User: The target is an HTH cro/C1-type domain-containing protein: MAISYKPLWHLLVEREMNKEDLKGAANITSNIVSRMSKNSYVNLESLEKICLALDCRIEDVIEIHRNEVE

The starting antibody Fv, numbered sequentially along each chain, is: VH: QVQLQESGPGLVKPSQTLSLTCSFSGFSEPFSRMTAGWIRQPSGKGLEWLAYININGWAMYNPSLKSRLTISKDTSKNQVSLKITSVTAADTAVYFCARSEEQYYDYWGQGTLVTVSS VL: DIQMTQSTSSLSASVGDRVTITCRASQRISDKLAWYQQKPGKAVKLLIYYASRLRSGVPSRFSGSGSGTDYTLTISSLQQEDFATYFCQQYKASPQTFGQGTKLEIK

The two are predicted to dock like this:
Amino acid sequence: MAISYKPLWHLLVEREMNKEDLKGAANITSNIVSRMSKNSYVNLESLEKICLALDCRIEDVIEIHRNEVE
Amino acid sequence: QVQLQESGPGLVKPSQTLSLTCSFSGFSEPFSRMTAGWIRQPSGKGLEWLAYININGWAMYNPSLKSRLTISKDTSKNQVSLKITSVTAADTAVYFCARSEEQYYDYWGQGTLVTVSS
Amino acid sequence: DIQMTQSTSSLSASVGDRVTITCRASQRISDKLAWYQQKPGKAVKLLIYYASRLRSGVPSRFSGSGSGTDYTLTISSLQQEDFATYFCQQYKASPQTFGQGTKLEIK
């Protein structure tokens, strides 16, 4: 998979937040969090909600690997 | 024209609850889309971050003070409030509210002094 | 917690001087650093964000540089109105933390 949410998981650790905190802060569903945990695609609206709620930039949430990494 | 203005009690007795309010005015963006925070400065000392509240009303607190702090947001009044319970002399400081942008603060109030004294 | 250290607490300079104020983070902060100007009785002013980006309306004599753990604020030609205390702030990690401040005094 080319997309990775590893930046987001790092950011949560730095902010002392867990995935439940992310759901509450961003008003996103468990399904969205589950998809991101599996490096699956989510819609841009979900990414916007996360960036605005965490007060951060898109590069703090996702990265794209040119060479796919599992 | 853009203004944040803190309002507080000036003097508070030990063990009481300190309540602060910050009013936002003059912004072109809706207050409901703003993240706001509180920062304090004891006399002759550095700045200490206390809390922020995000656009959805979700709050984050400085862990060293978390059990005593409550931040809240009233979008109908364009206000952010902070409460600190069980105050001591260590809570004597100038208190600033500020608007957060990507976790840095682009607009600040002038600060309000709160003294905790018997 | 990430500690922010401004090694110089007070600095004297003359109008027209080039002034450099330093800030060191206890760990890498990925340029998530802001600089602020504080004058007594006035609202704090944001000068620089993301280590080197000048806030709109701030005079171009102010600039920020550095990376990793070491950052600097430079005033290229000091003006009378620049007499103030300057703080750095990291926003990489919670809790957000500030340097202790550097007071810039006019000789």

Advisor: All structures and outcomes here are computed predictions, not measurements.

User: What happens in the first round, with heavy-chain asparagine 54 to phenylalanine, isoleucine 55 to leucine and tryptophan 58 to proline?

Advisor: Computed binding goes down sharply, so the starting design remains the current lead. Originally, heavy-chain Asn54 hydrogen-bonds to the backbone of target Ala25 and Ala53, heavy-chain Ile55 rests against target Leu52, and heavy-chain Trp58 covers target Met17, Asp21, Gly24 and Ala25. The variant cannot be placed reliably on the target, and this round cannot separate the three CDR-H2 replacements.

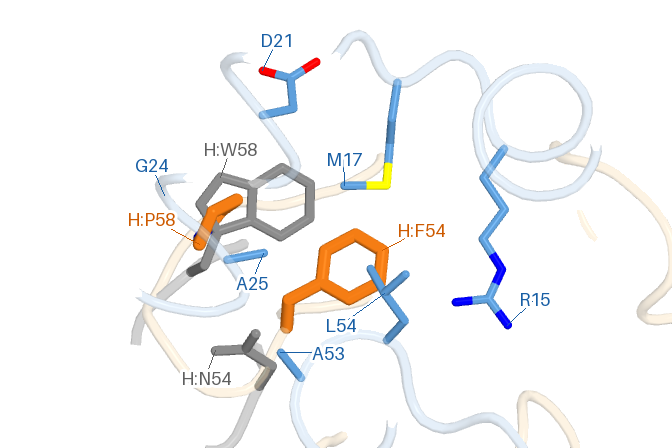
Heavy-chain tryptophan 58 to proline and asparagine 54 to phenylalanine, with old side chains gray, new ones orange and target residues, including Met17, Ala25 and Ala53, blue. These views use one predicted model apiece and draw its polar contacts as dashes; the text counts only contacts that most of the models share.

User: What about heavy-chain glutamate 101 to tyrosine?

Advisor: It outperforms the start in silico and becomes the current lead. Both side chains at this CDR-H3 position only graze target Asp55, so the contacts do not explain the gain. Removing a negative charge near that aspartate may help.

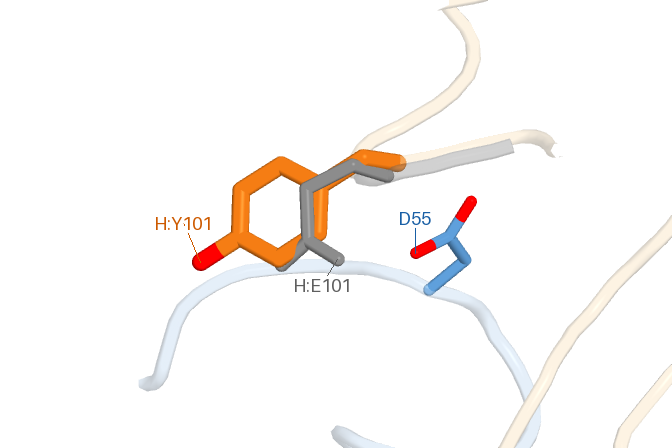
Heavy-chain glutamate 101 to tyrosine, with target Asp55.

User: And heavy-chain tryptophan 58 to proline alone?

Advisor: This is predicted to destabilize the complex severely. Proline reaches only target Ala25, giving up Met17, Asp21 and Gly24. Heavy-chain Asn54 also loses its bond to target Ala25, and heavy-chain Met60 leaves target Met17. A new salt bridge from heavy-chain Arg33 to target Glu48 does not compensate. The broad indole probably both covers the helix surface and supports the surrounding loop.

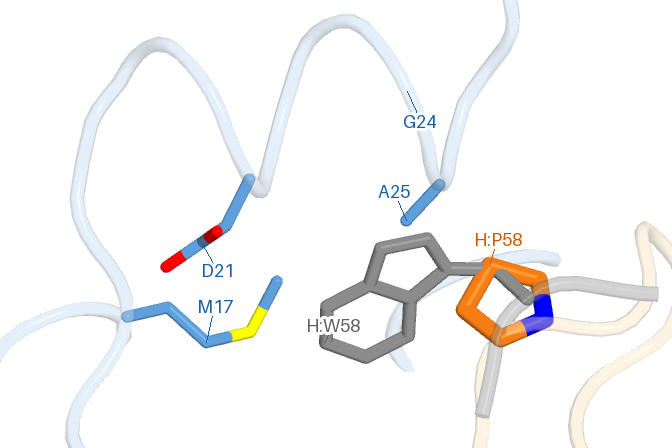
Heavy-chain tryptophan 58 to proline, with target Met17, Asp21, Gly24 and Ala25.

User: How does heavy-chain asparagine 54 to leucine fare?

Advisor: It underperforms the current lead in silico. Leucine lies against target Leu54, but its side chain cannot hydrogen-bond to the backbone of target Ala25 and Ala53. Nearby packing shifts too: heavy-chain Thr35, Ile55 and Asn56 gain contacts, while Trp58 and Met60 lose some. The added packing seems a poor trade for the hydrogen bonds.

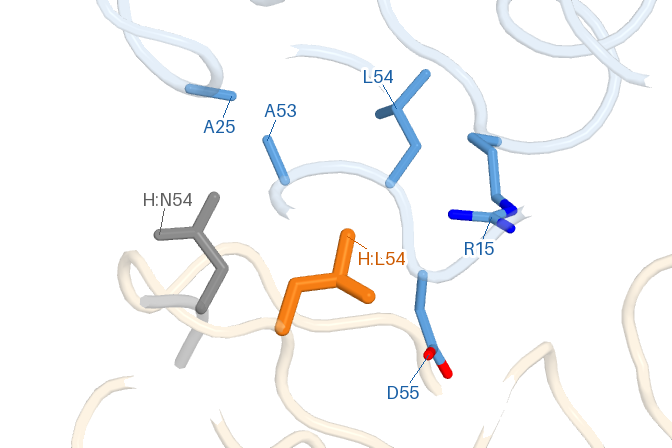
Heavy-chain asparagine 54 to leucine, with target Ala25, Ala53 and Leu54.

User: What does light-chain tyrosine 50 to phenylalanine do?

Advisor: It is predicted to be neutral, and tyrosine stays. This CDR-L2 tyrosine leans on target Arg57, whereas phenylalanine makes no lasting contact, suggesting that this packing contributes little.

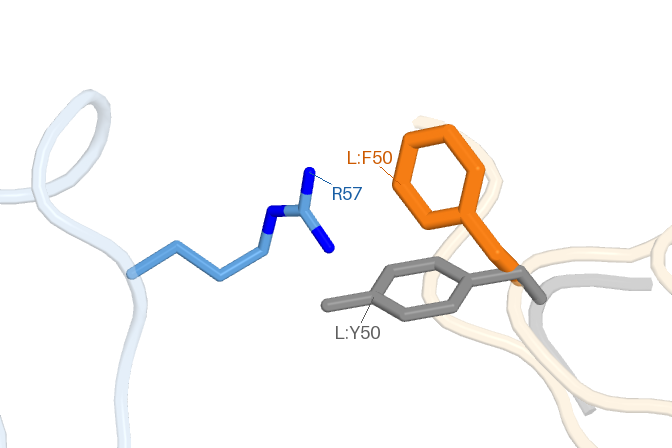
Light-chain tyrosine 50 to phenylalanine, with target Arg57.

User: And heavy-chain methionine 60 to leucine?

Advisor: Computed binding goes down, so methionine stays. From CDR-H2, it reaches Met17 in a target loop, while leucine only brushes target Arg15. The shorter, branched side chain may fit this spot less well.

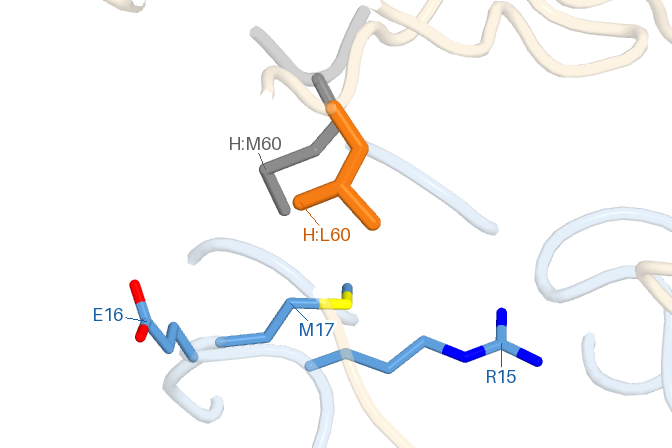
Heavy-chain methionine 60 to leucine, with target Arg15, Glu16 and Met17.

User: What about heavy-chain asparagine 54 to isoleucine?

Advisor: The variant is expected to be a much weaker binder than the current lead. Isoleucine still touches target Ala25 and Ala53, but nonpolar packing takes the place of the hydrogen bonds. Covering backbone polar groups without offering a partner is probably costly.

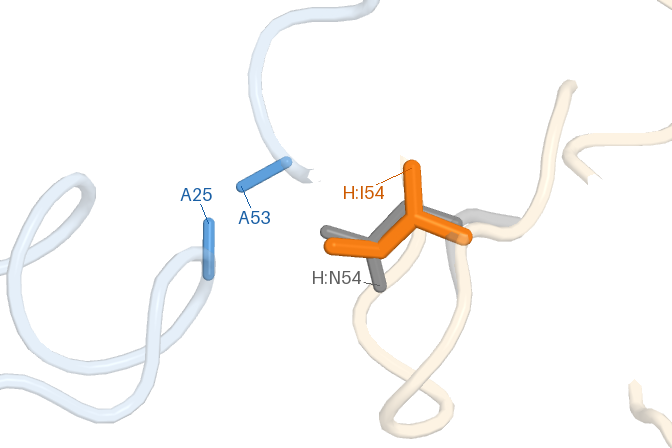
Heavy-chain asparagine 54 to isoleucine, with target Ala25 and Ala53.

User: And heavy-chain asparagine 56 to valine?

Advisor: This replacement is predicted to be strongly deleterious. The CDR-H2 asparagine hydrogen-bonds to the backbone of target Ala25, while valine scarcely reaches target Gly24 and Ala25. This part of the helix appears to favor a polar partner.

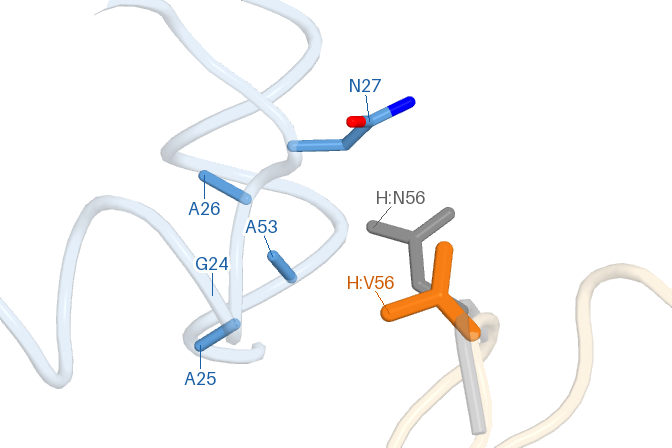
Heavy-chain asparagine 56 to valine, with target Gly24 and Ala25.

User: What does heavy-chain asparagine 54 to phenylalanine do by itself?

Advisor: Computed binding drops steeply. The ring settles against target Ala53 and Leu54, and heavy-chain Thr35 and Tyr52 gain hydrogen bonds to target Asp55. However, the asparagine's backbone bonds vanish, heavy-chain Trp58 loses target Gly24, and heavy-chain Met60 loses target Met17. Leucine, isoleucine and phenylalanine all lack the amide, the likely shared problem, though the contacts do not explain why leucine costs less.

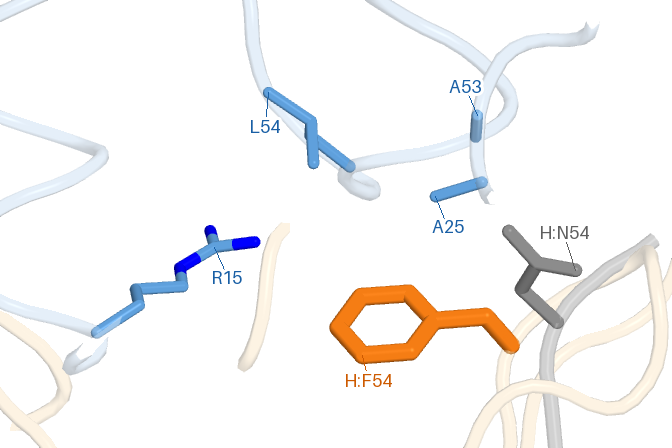
Heavy-chain asparagine 54 to phenylalanine, with target Ala25, Ala53 and Leu54.

User: How about heavy-chain isoleucine 55 to glutamate?

Advisor: It underperforms by a wide margin in silico. Both side chains rest on target Leu52, so the likely cause is chemical: a carboxylate pays to shed water beside a hydrophobic residue.

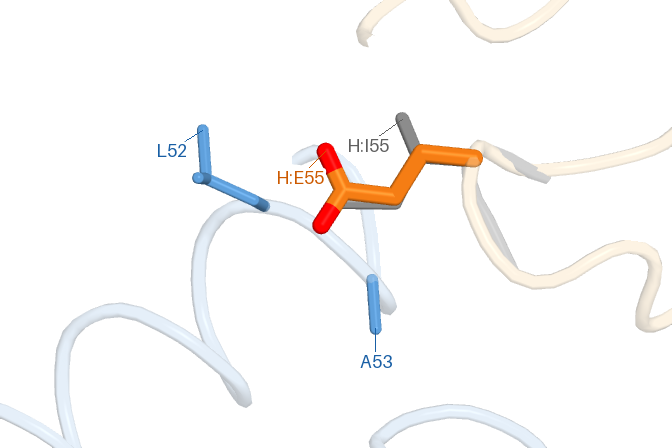
Heavy-chain isoleucine 55 to glutamate, with target Leu52 and Ala53.

User: And light-chain tyrosine 50 to tryptophan?

Advisor: Computed binding is essentially unchanged, and the current lead stands. Tryptophan lies against target Arg57 as tyrosine does, with no apparent benefit from the larger ring.

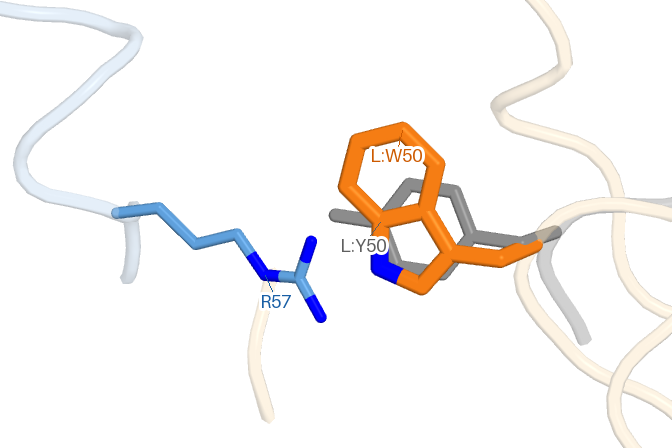
Light-chain tyrosine 50 to tryptophan, with target Arg57.

User: What if a round combines heavy-chain serine 100 to tyrosine, heavy-chain tyrosine 101 to arginine and light-chain tyrosine 50 to methionine?

Advisor: Together they are predicted to destabilize the complex, and none is kept. Heavy-chain Ser100 hydrogen-bonds to target Asp55, which the new heavy-chain Tyr100 and Arg101 merely skim. Packing against target Arg57 disappears at light-chain position 50 and heavy-chain Glu102, and light-chain Lys32 loses its salt bridge to target Asp60. The lost polar contacts may matter, but no single replacement can be blamed.

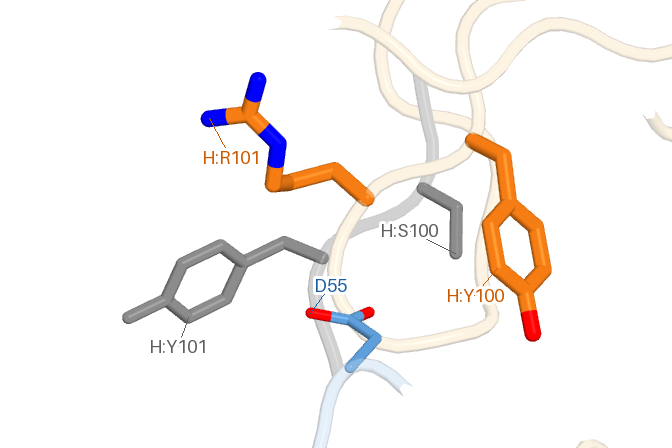
Heavy-chain serine 100 to tyrosine and tyrosine 101 to arginine, with target Asp55.

User: What about light-chain serine 94 to tyrosine?

Advisor: Computed binding goes up, making this the current lead. The CDR-L3 position keeps its backbone hydrogen bond with target Glu14 and its contact with Arg15, and now also reaches target Glu16. Wider coverage plausibly helps, although other contacts shift. Heavy-chain Arg33 pairs with target Glu48 and heavy-chain Glu102 touches target Cys56, while heavy-chain Met60 leaves target Met17 and light-chain Ala93 leaves target Glu14. Light-chain Asp1 also no longer sits near the like-charged target Glu16.

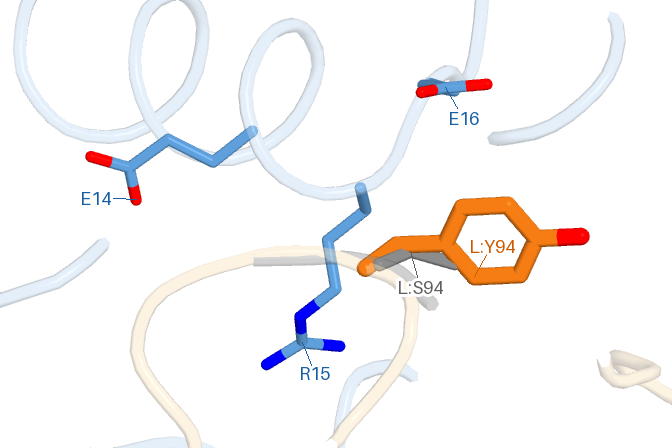
Light-chain serine 94 to tyrosine, with target Glu14, Arg15 and Glu16.

User: And heavy-chain isoleucine 55 to leucine, with light-chain arginine 53 to serine and tyrosine 91 to phenylalanine?

Advisor: The combination is predicted to be beneficial, and all three enter the current lead. Heavy-chain Leu55 keeps target Leu52 and adds Ala53. Light-chain Ser53, in CDR-L2, removes a positive charge near target Arg57. Light-chain position 91 has no persistent target contact either way, and heavy-chain Glu102 lets go of target Cys56. Better packing and reduced repulsion are both plausible, but their effects cannot be separated.

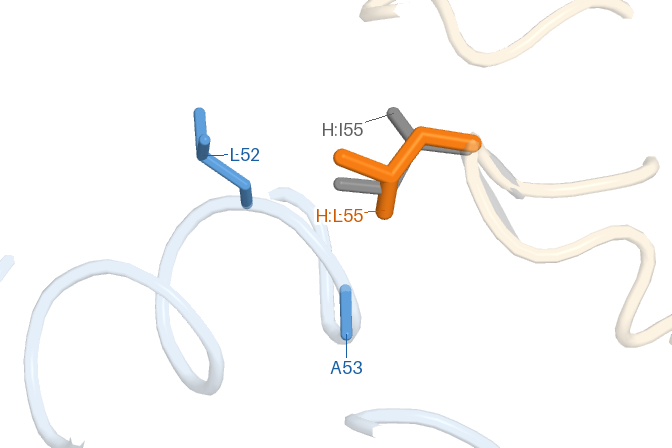
Heavy-chain isoleucine 55 to leucine, with target Leu52 and Ala53.

User: How does heavy-chain threonine 35 to glycine fare?

Advisor: The result is expected to be a weaker binder, so threonine stays. In the current lead this CDR-H1 residue sits against target Asp55. Glycine loses that contact and may also loosen the backbone.

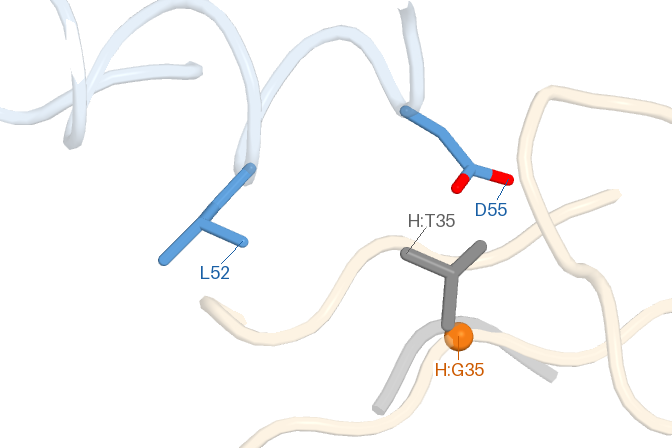
Heavy-chain threonine 35 to glycine, with target Leu52 and Asp55.

User: Which design is best overall?

Advisor: It carries heavy-chain Leu55 and Tyr101 with light-chain Ser53, Phe91 and Tyr94. It far outperforms the start in silico, with a confidently modelled interface: VH: QVQLQESGPGLVKPSQTLSLTCSFSGFSEPFSRMTAGWIRQPSGKGLEWLAYINLNGWAMYNPSLKSRLTISKDTSKNQVSLKITSVTAADTAVYFCARSYEQYYDYWGQGTLVTVSS VL: DIQMTQSTSSLSASVGDRVTITCRASQRISDKLAWYQQKPGKAVKLLIYYASSLRSGVPSRFSGSGSGTDYTLTISSLQQEDFATYFCQQFKAYPQTFGQGTKLEIK

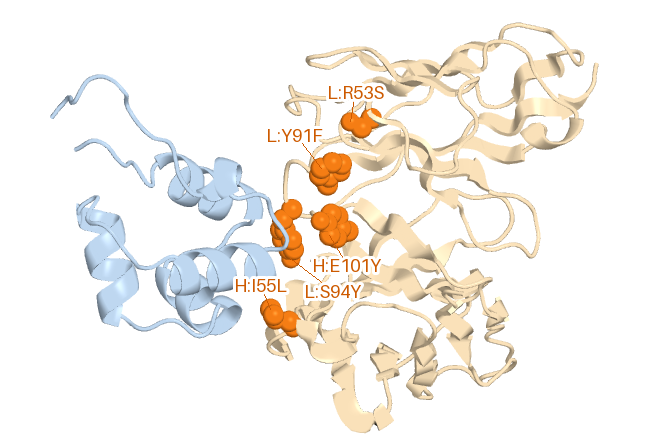
The whole final complex, with the target pale blue, the binder pale orange and side chains that differ from the start as orange spheres.

User: What does this target want from a binder?

Advisor: In CDR-H2, the predictions favor amides at heavy-chain 54 and 56 to bond with the target backbone, a hydrophobic side chain at heavy-chain 55 against target Leu52, and tryptophan at heavy-chain 58 across target Met17, Asp21, Gly24 and Ala25. Methionine is preferred to leucine at heavy-chain 60, although its contact is absent from the best design.

Target Asp55 is held by heavy-chain Thr35, Ser100, Gln103 and the Glu102 backbone. Salt bridges join heavy-chain Glu102 to target Arg57, and light-chain Lys32 and Lys92 to target Asp60 and Glu14 respectively, though no round tests them directly. Tyrosine is favored at light-chain 94, while light-chain 50 accepts each aromatic tried.

The predictions argue against nonpolar replacements for the two asparagines and, in the heavy chain, glutamate at 55, proline at 58 and glycine at 35. More tentatively, they favor keeping like charges away from target Asp55 and Arg57.